The target was a nuclear transport factor 2 family protein from Actinomycetes, possibly a single domain of it, with the sequence: MSDNVVSRFFELGAKEDLDGAWECFADDGVWILPEGDGPGTTLNKQEIREHIEKMNELSHQITAQGLEGVFEKPVFLTGGEQAVVEWSLRKIGGDVIERGIDLFTLRDGKILVKDVFRKA

The starting design was an 89-residue minibinder with the sequence: SFNMKLEPPEGAPPDQSRRFEAILIRFLEVMIVYPDDDVAERALERILADLDELGQHPPVAGVVAKLQGAVEEELAEVRARVARKRAQQ

Predicted complex (target, then binder):
């Protein structure tokens, strides 16, 4: 298990340990979605649990279509309180379909903000 | 519920295939993940516009039409839910 919470979050999600992934968030942590006409929908800790389940389901549907999500190792900003994870959605063994970044703000070894950006 | 596998034809230009796959992924995300019907409605409308444009290319027109049918059905359901909520306000 990785020593940083960001890597641990993705490792737990990949193992389908959804409660473990959820517990990586601070009690007042939020997940900001990349969708909508405005700044994105913000989910609180309680809403995040259901969202993790839905993302797991989406992952299975993406795989069923012959696609995969790839998340790079986190890059920590000066001070260690923020990290960036590059991600892409691609054909297995092939072309990149879309990509983006997750920007994490951390507090006391927990995720305070997971802010998702999709390249237009 | 979405239960079909949609693949671009083997001979389709790579750019058209990639564009189709991107639209398909967006649709799956809307169906499975989006928490707000107002946001979903607008996203589905954009998806249909993208499919209308992509469907002008003969190599992918068939698979685009199949996805269009599924998206139109979902949009109608979402619109019905939005209309019911507004009538209750």

The site on the target combined a helical stretch from His51 to Gln65, strand residues Leu67, Leu89, Lys91, Ile97, Glu98 and Arg118, and a loop containing Leu33 and Glu35. The binder approached it mainly through helix 1 and its N-terminal loop. All structures were computed, and every statement about binding is a prediction from a modeled interface, not a measurement. Each trial was compared with the best design so far, termed the parent.

Trial 1 made the replacements Val33→Tyr and Tyr34→Asp at the end of helix 1, and came out behind in the prediction. Val33 had packed against target Lys54, Met55 and Leu58. Tyrosine kept these partners, reached His51 and added a backbone hydrogen bond to Lys54. Asp34, however, lost the packing that Tyr34 had made on target Glu35, and binder Met4 lost its backbone hydrogen bond to target Gln65. Trading an aromatic ring for a carboxylate near a glutamate may have outweighed the gains, although neither replacement was tested alone.

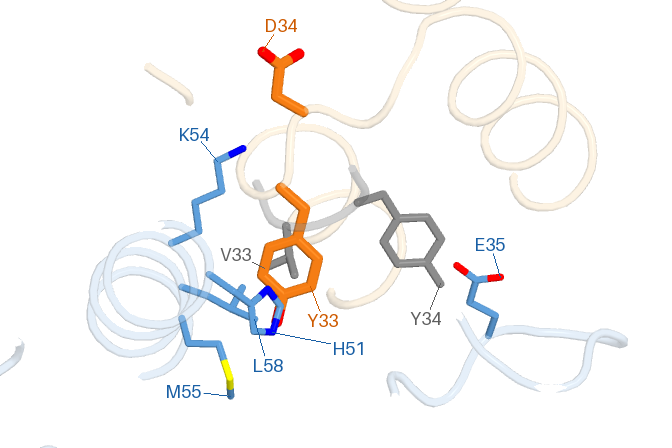
Val33→Tyr and Tyr34→Asp, with old side chains in gray, new ones in orange, and target Glu35, His51, Lys54, Met55 and Leu58 in blue. These views use one predicted model apiece and draw its polar contacts as dashes; the text goes by what most predictions agree on, which may be fewer bonds.

Trial 2 introduced Ile25→Arg and Leu28→Asn in helix 1, which were predicted to weaken binding severely. Ile25 had rested on a hydrophobic patch formed by target Leu67, Leu89 and Ile97, while Leu28 had grazed Leu58, Gln61 and Gln65. The variant could not be placed reliably on the target. The cost of burying a charge in that patch is a likely explanation.

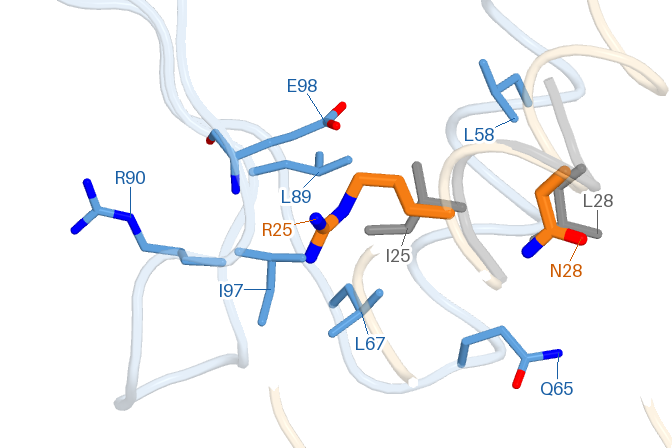
Ile25→Arg and Leu28→Asn, laid onto the parent's pose, near target Leu58, Gln65, Leu67, Leu89 and Ile97.

Trial 3, comprising Phe2→Gln, Glu21→Gln and Glu29→Ala, ranked worse. In the N-terminal loop, Gln2 turned a marginal contact into a backbone hydrogen bond with target Gln61. In helix 1, Gln21 lay against target Ile97 as glutamate had. The clearest loss was at position 29, where alanine gave up the salt bridge to target Arg118 and most of the packing on Leu58.

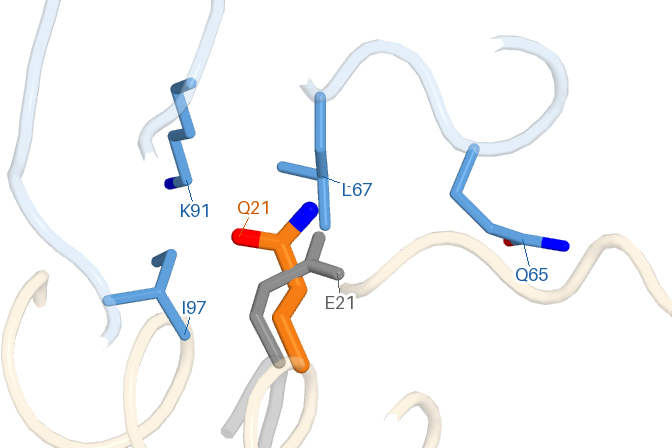
Glu21→Gln beside target Gln65, Leu67, Lys91 and Ile97.

In trial 4, Leu6→Gln, Arg18→Ala and Arg46→Tyr were predicted to impair binding greatly. The binder adopted a different pose. Loop residue 6 lost its backbone hydrogen bond to target Gln65 and only brushed His60, Gln61 and Ala64, while Ala18 no longer reached target Ile97. Position 46, in helix 2, had no stable contact in either form. Losing attachments in both the loop and helix 1 plausibly let the binder shift.

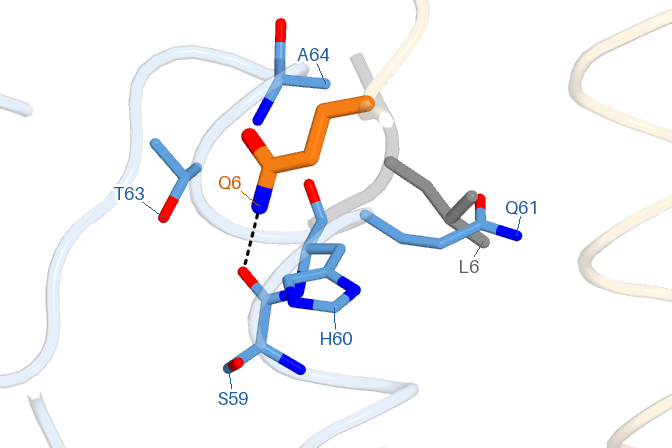
Leu6→Gln, with the parent laid onto the new pose, near target His60, Gln61 and Ala64.

Trial 5 paired Glu21→Leu with Val39→His and was predicted to improve binding. Leu21 kept the contact with target Ile97 and also packed against Lys91. Leucine probably suited this spot because the hydrocarbon part of a lysine extends the nonpolar surface beside Ile97. Residue 39, in helix 2, merely exchanged a faint contact with target Gly36 for one with Glu35. The contacts pointed to Leu21, without isolating it, and both replacements passed into the new parent.

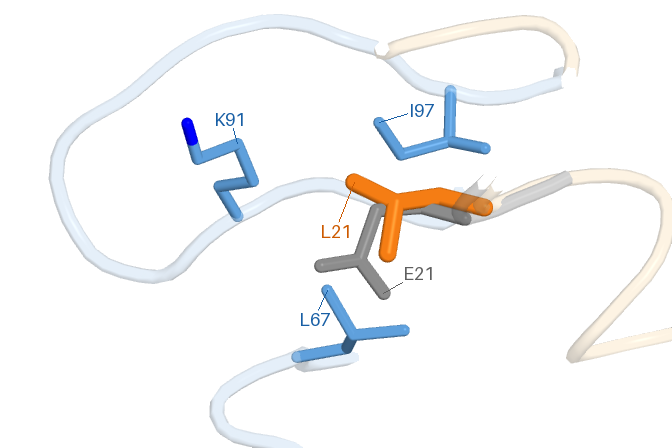
Glu21→Leu beside target Leu67, Lys91 and Ile97.

Trial 6 tested Ala22→Ser and Glu29→Asp in helix 1 and ranked level with the parent, which was retained. Ser22 formed a hydrogen bond to target Glu98, where alanine had only skimmed Ile97. The shorter Asp29 preserved the salt bridge to target Arg118, but left Leu58 and came near the like-charged Glu35. Binder Arg26 lost both its salt bridge to target Glu98 and its close approach to the positive Arg118. Alongside trial 3, this suggested that charge mattered more than length at position 29.

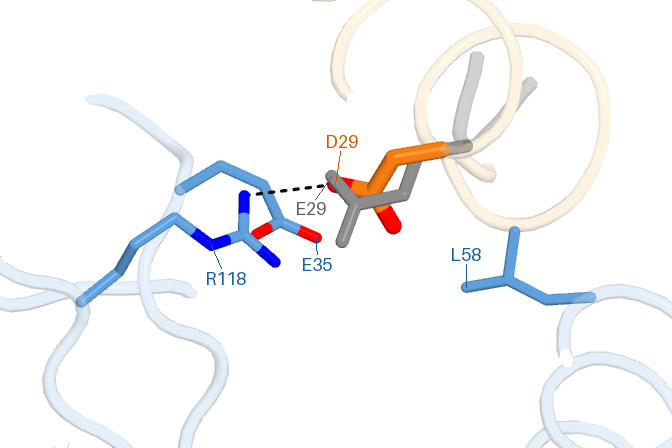
Glu29→Asp with target Glu35, Leu58 and Arg118.

The replacements of trial 7, Arg26→Trp, Ile32→Arg and Val33→Glu, were expected to hurt badly. No dependable pose emerged. In the parent, Ile32 had packed against target Lys54, Glu57, Leu58 and Gln61, with Val33 beside it on Met55 and Leu58. Charged side chains probably could not cover this nonpolar part of the target helix. Tryptophan also removed the charge with which Arg26 had paired with target Glu98.

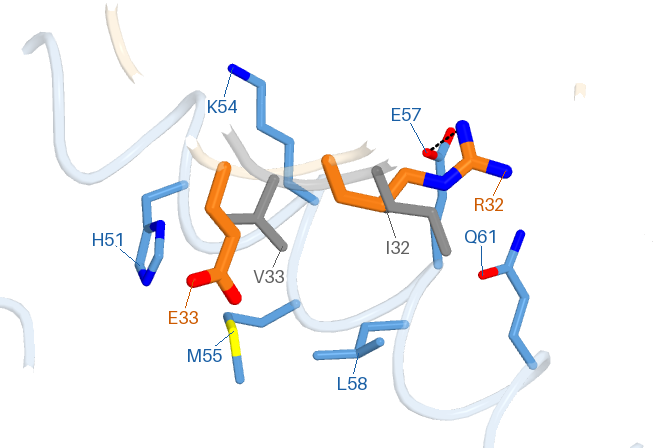
Ile32→Arg and Val33→Glu with target Lys54, Met55, Glu57, Leu58 and Gln61.

Trial 8 combined Val30→Ala with His39→Arg and left predicted binding essentially unchanged. Position 30, in helix 1, did not engage the target with either residue. Arg39 replaced a faint contact with target Glu35 by a hydrogen bond to Thr41, while binder Arg26 again lost its contacts with Glu98 and Arg118. The added bond brought no net benefit, and the parent stood.

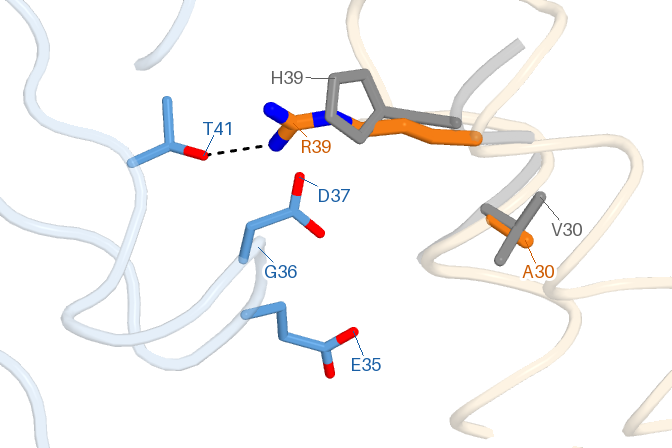
His39→Arg and Val30→Ala, with target Glu35, Gly36, Asp37 and Thr41.

With Leu24→Glu, Ile25→Met and His39→Lys, trial 9 was predicted to weaken binding. Glu24 lost the packing that leucine had made on target Gln65, and Met25 held Leu67 and Leu89 but released Ile97. Lys39 and binder Pro35 gained packing on target Glu35 and Leu33, respectively. The Arg26 contacts disappeared too, but that had been tolerated in trials 6 and 8, so poorer nonpolar coverage by helix 1 was the likelier cause.

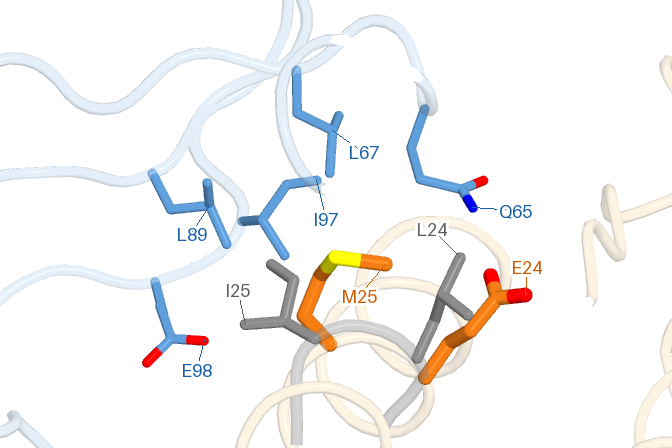
Ile25→Met and Leu24→Glu with target Gln65, Leu67, Leu89 and Ile97.

With Met4→Glu, Ile23→Leu and Ala76→Pro, trial 10 came out ahead in the prediction. Glu4 made the same backbone hydrogen bond to target Gln65 as methionine, an interaction that needs no particular side chain. Position 23 in helix 1 and position 76 in helix 3 had no persistent target contact before or after. The contacts therefore did not explain the gain. All three replacements were carried forward in the new parent.

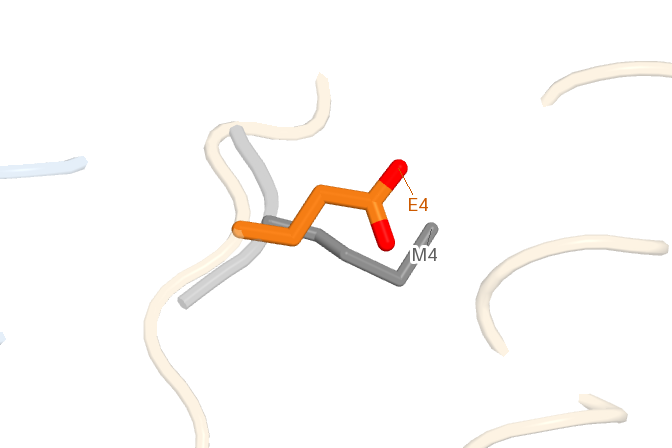
Met4→Glu, with no target residue close enough to be drawn.

Trial 11 made Glu73→Ala and Glu77→Lys in helix 3, with no appreciable effect on predicted binding. Neither position engaged the target before or after, which probably explains why the shift toward positive charge mattered little. The parent was kept.

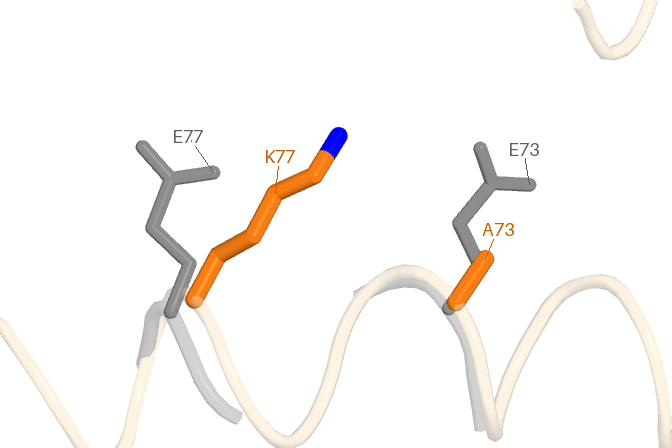
Glu73→Ala and Glu77→Lys, with no target residue within drawing range.

Trial 12, which introduced Leu6→Ile, Arg18→Met and Leu21→Met, ranked far worse. Ile6 lost the backbone hydrogen bond to target Gln65. Met18 still packed on target Ile97, but Met21 moved from Lys91 toward Leu67, and binder Ile25 lost its hold on Ile97. Keeping positions 6 and 21 hydrophobic was thus not enough, and shape may also have mattered. As in trial 4, positions 6 and 18 changed together, so their contributions could not be separated.

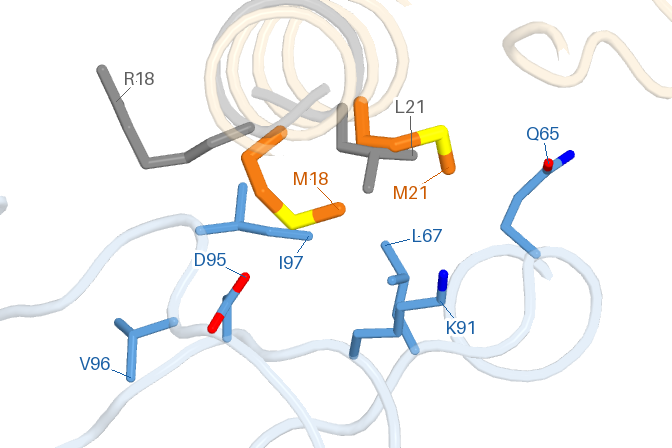
Leu21→Met and Arg18→Met with target Leu67, Lys91, Asp95 and Ile97.

In trial 13, Val30→Ala, Asp50→Asn and Glu73→Ala ranked about the same as the parent and were not adopted. The positions lay in helices 1, 2 and 3, respectively, and neither the old nor the new residues made lasting contact with the target.

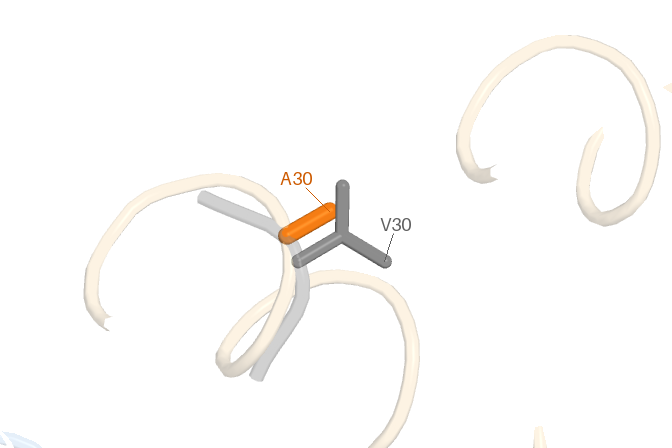
Val30→Ala, with no target residue near enough to show.

Phe2→Ile and Leu24→Ile, in trial 14, were predicted to be neutral, so the parent remained. Residue 2 stayed marginal, brushing only target Gln65 where it had also brushed Gln61. Ile24 packed on Gln65 as leucine had. Given the contact lost with glutamate in trial 9, position 24 appeared to favor an aliphatic side chain, with some freedom in its branching.

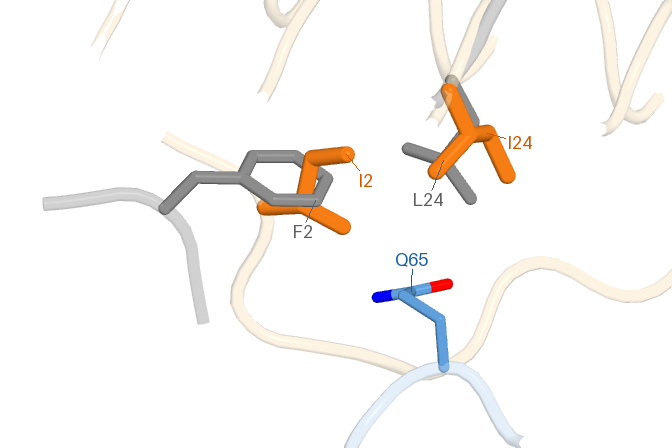
Leu24→Ile and Phe2→Ile with target Gln65.

Trial 15 joined Asp36→Asn, in the loop after helix 1, to Glu77→Lys, and was expected neither to help nor to hurt. Both replacements removed a negative charge at a position that held no stable contact with the target in either form. Neither was kept.

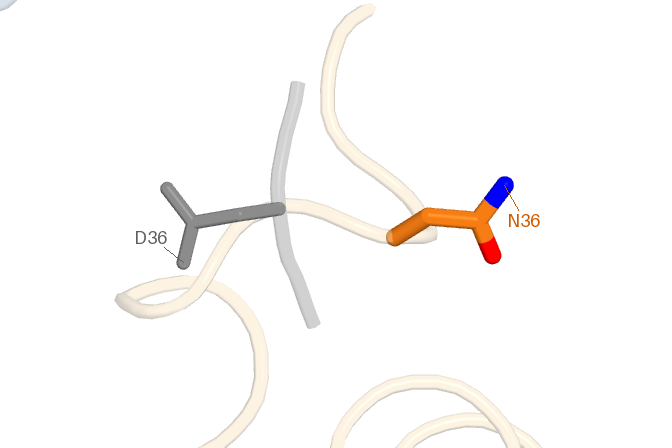
Asp36→Asn, with no target residue close enough to appear.

Trial 16 combined Val30→Ala, Met31→Ile and Glu77→Lys and came out even in the prediction. None of these positions engaged the target. Elsewhere, binder Phe2 gained a backbone hydrogen bond to target Gln61 and Pro35 packed on target Thr41, while Glu29 approached the like-charged Glu98. These shifts gave no net advantage, and the parent was unchanged.

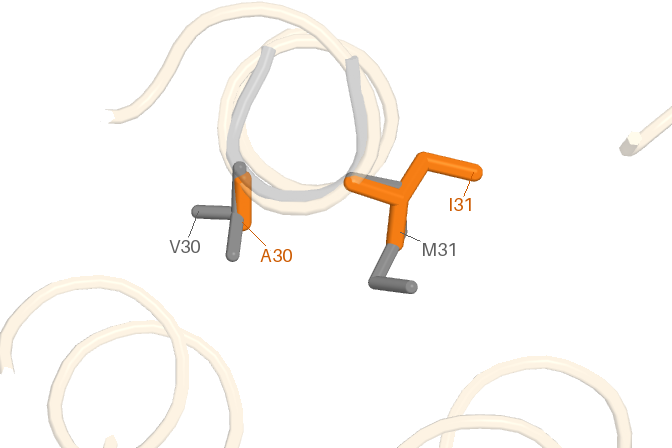
Val30→Ala and Met31→Ile, with no target residue nearby to draw.

The best design overall was that of trial 10, carrying Met4→Glu, Glu21→Leu, Ile23→Leu, Val39→His and Ala76→Pro. It ranked better than the starting design, and its interface was predicted with confidence.

Its sequence was: SFNEKLEPPEGAPPDQSRRFLALLIRFLEVMIVYPDDDHAERALERILADLDELGQHPPVAGVVAKLQGAVEEELPEVRARVARKRAQQ

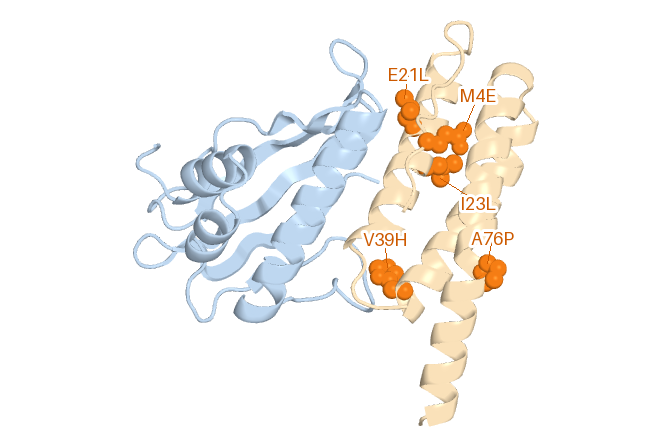
The final complex, with the target in pale blue, the binder in pale orange and the side chains that differ from the start as orange spheres.

The predictions favored a binder that presented a largely aliphatic face on helix 1, although every replacement was tested in combination and individual roles remain inferred. Binder Ile25 covered target Leu67, Leu89 and Ile97, Leu21 extended that coverage to Lys91, and Ile32 and Val33 packed on the target helix around Leu58. Leucine or isoleucine suited position 24, against target Gln65, and an acidic residue suited position 29, opposite target Arg118. Binder Leu6, with its backbone bond to target Gln65, and Arg18, resting on target Ile97, were best left as they were.

The predictions disfavored variants with charges at binder positions 24, 25, 32, 33 or 34, methionine at 21 or 25, or alanine at 29. Added hydrogen bonds at the edge of the site brought no net gain, whereas the Arg26 salt bridge could be lost, and surface positions such as 30, 50, 73 and 77 varied, with little predicted effect.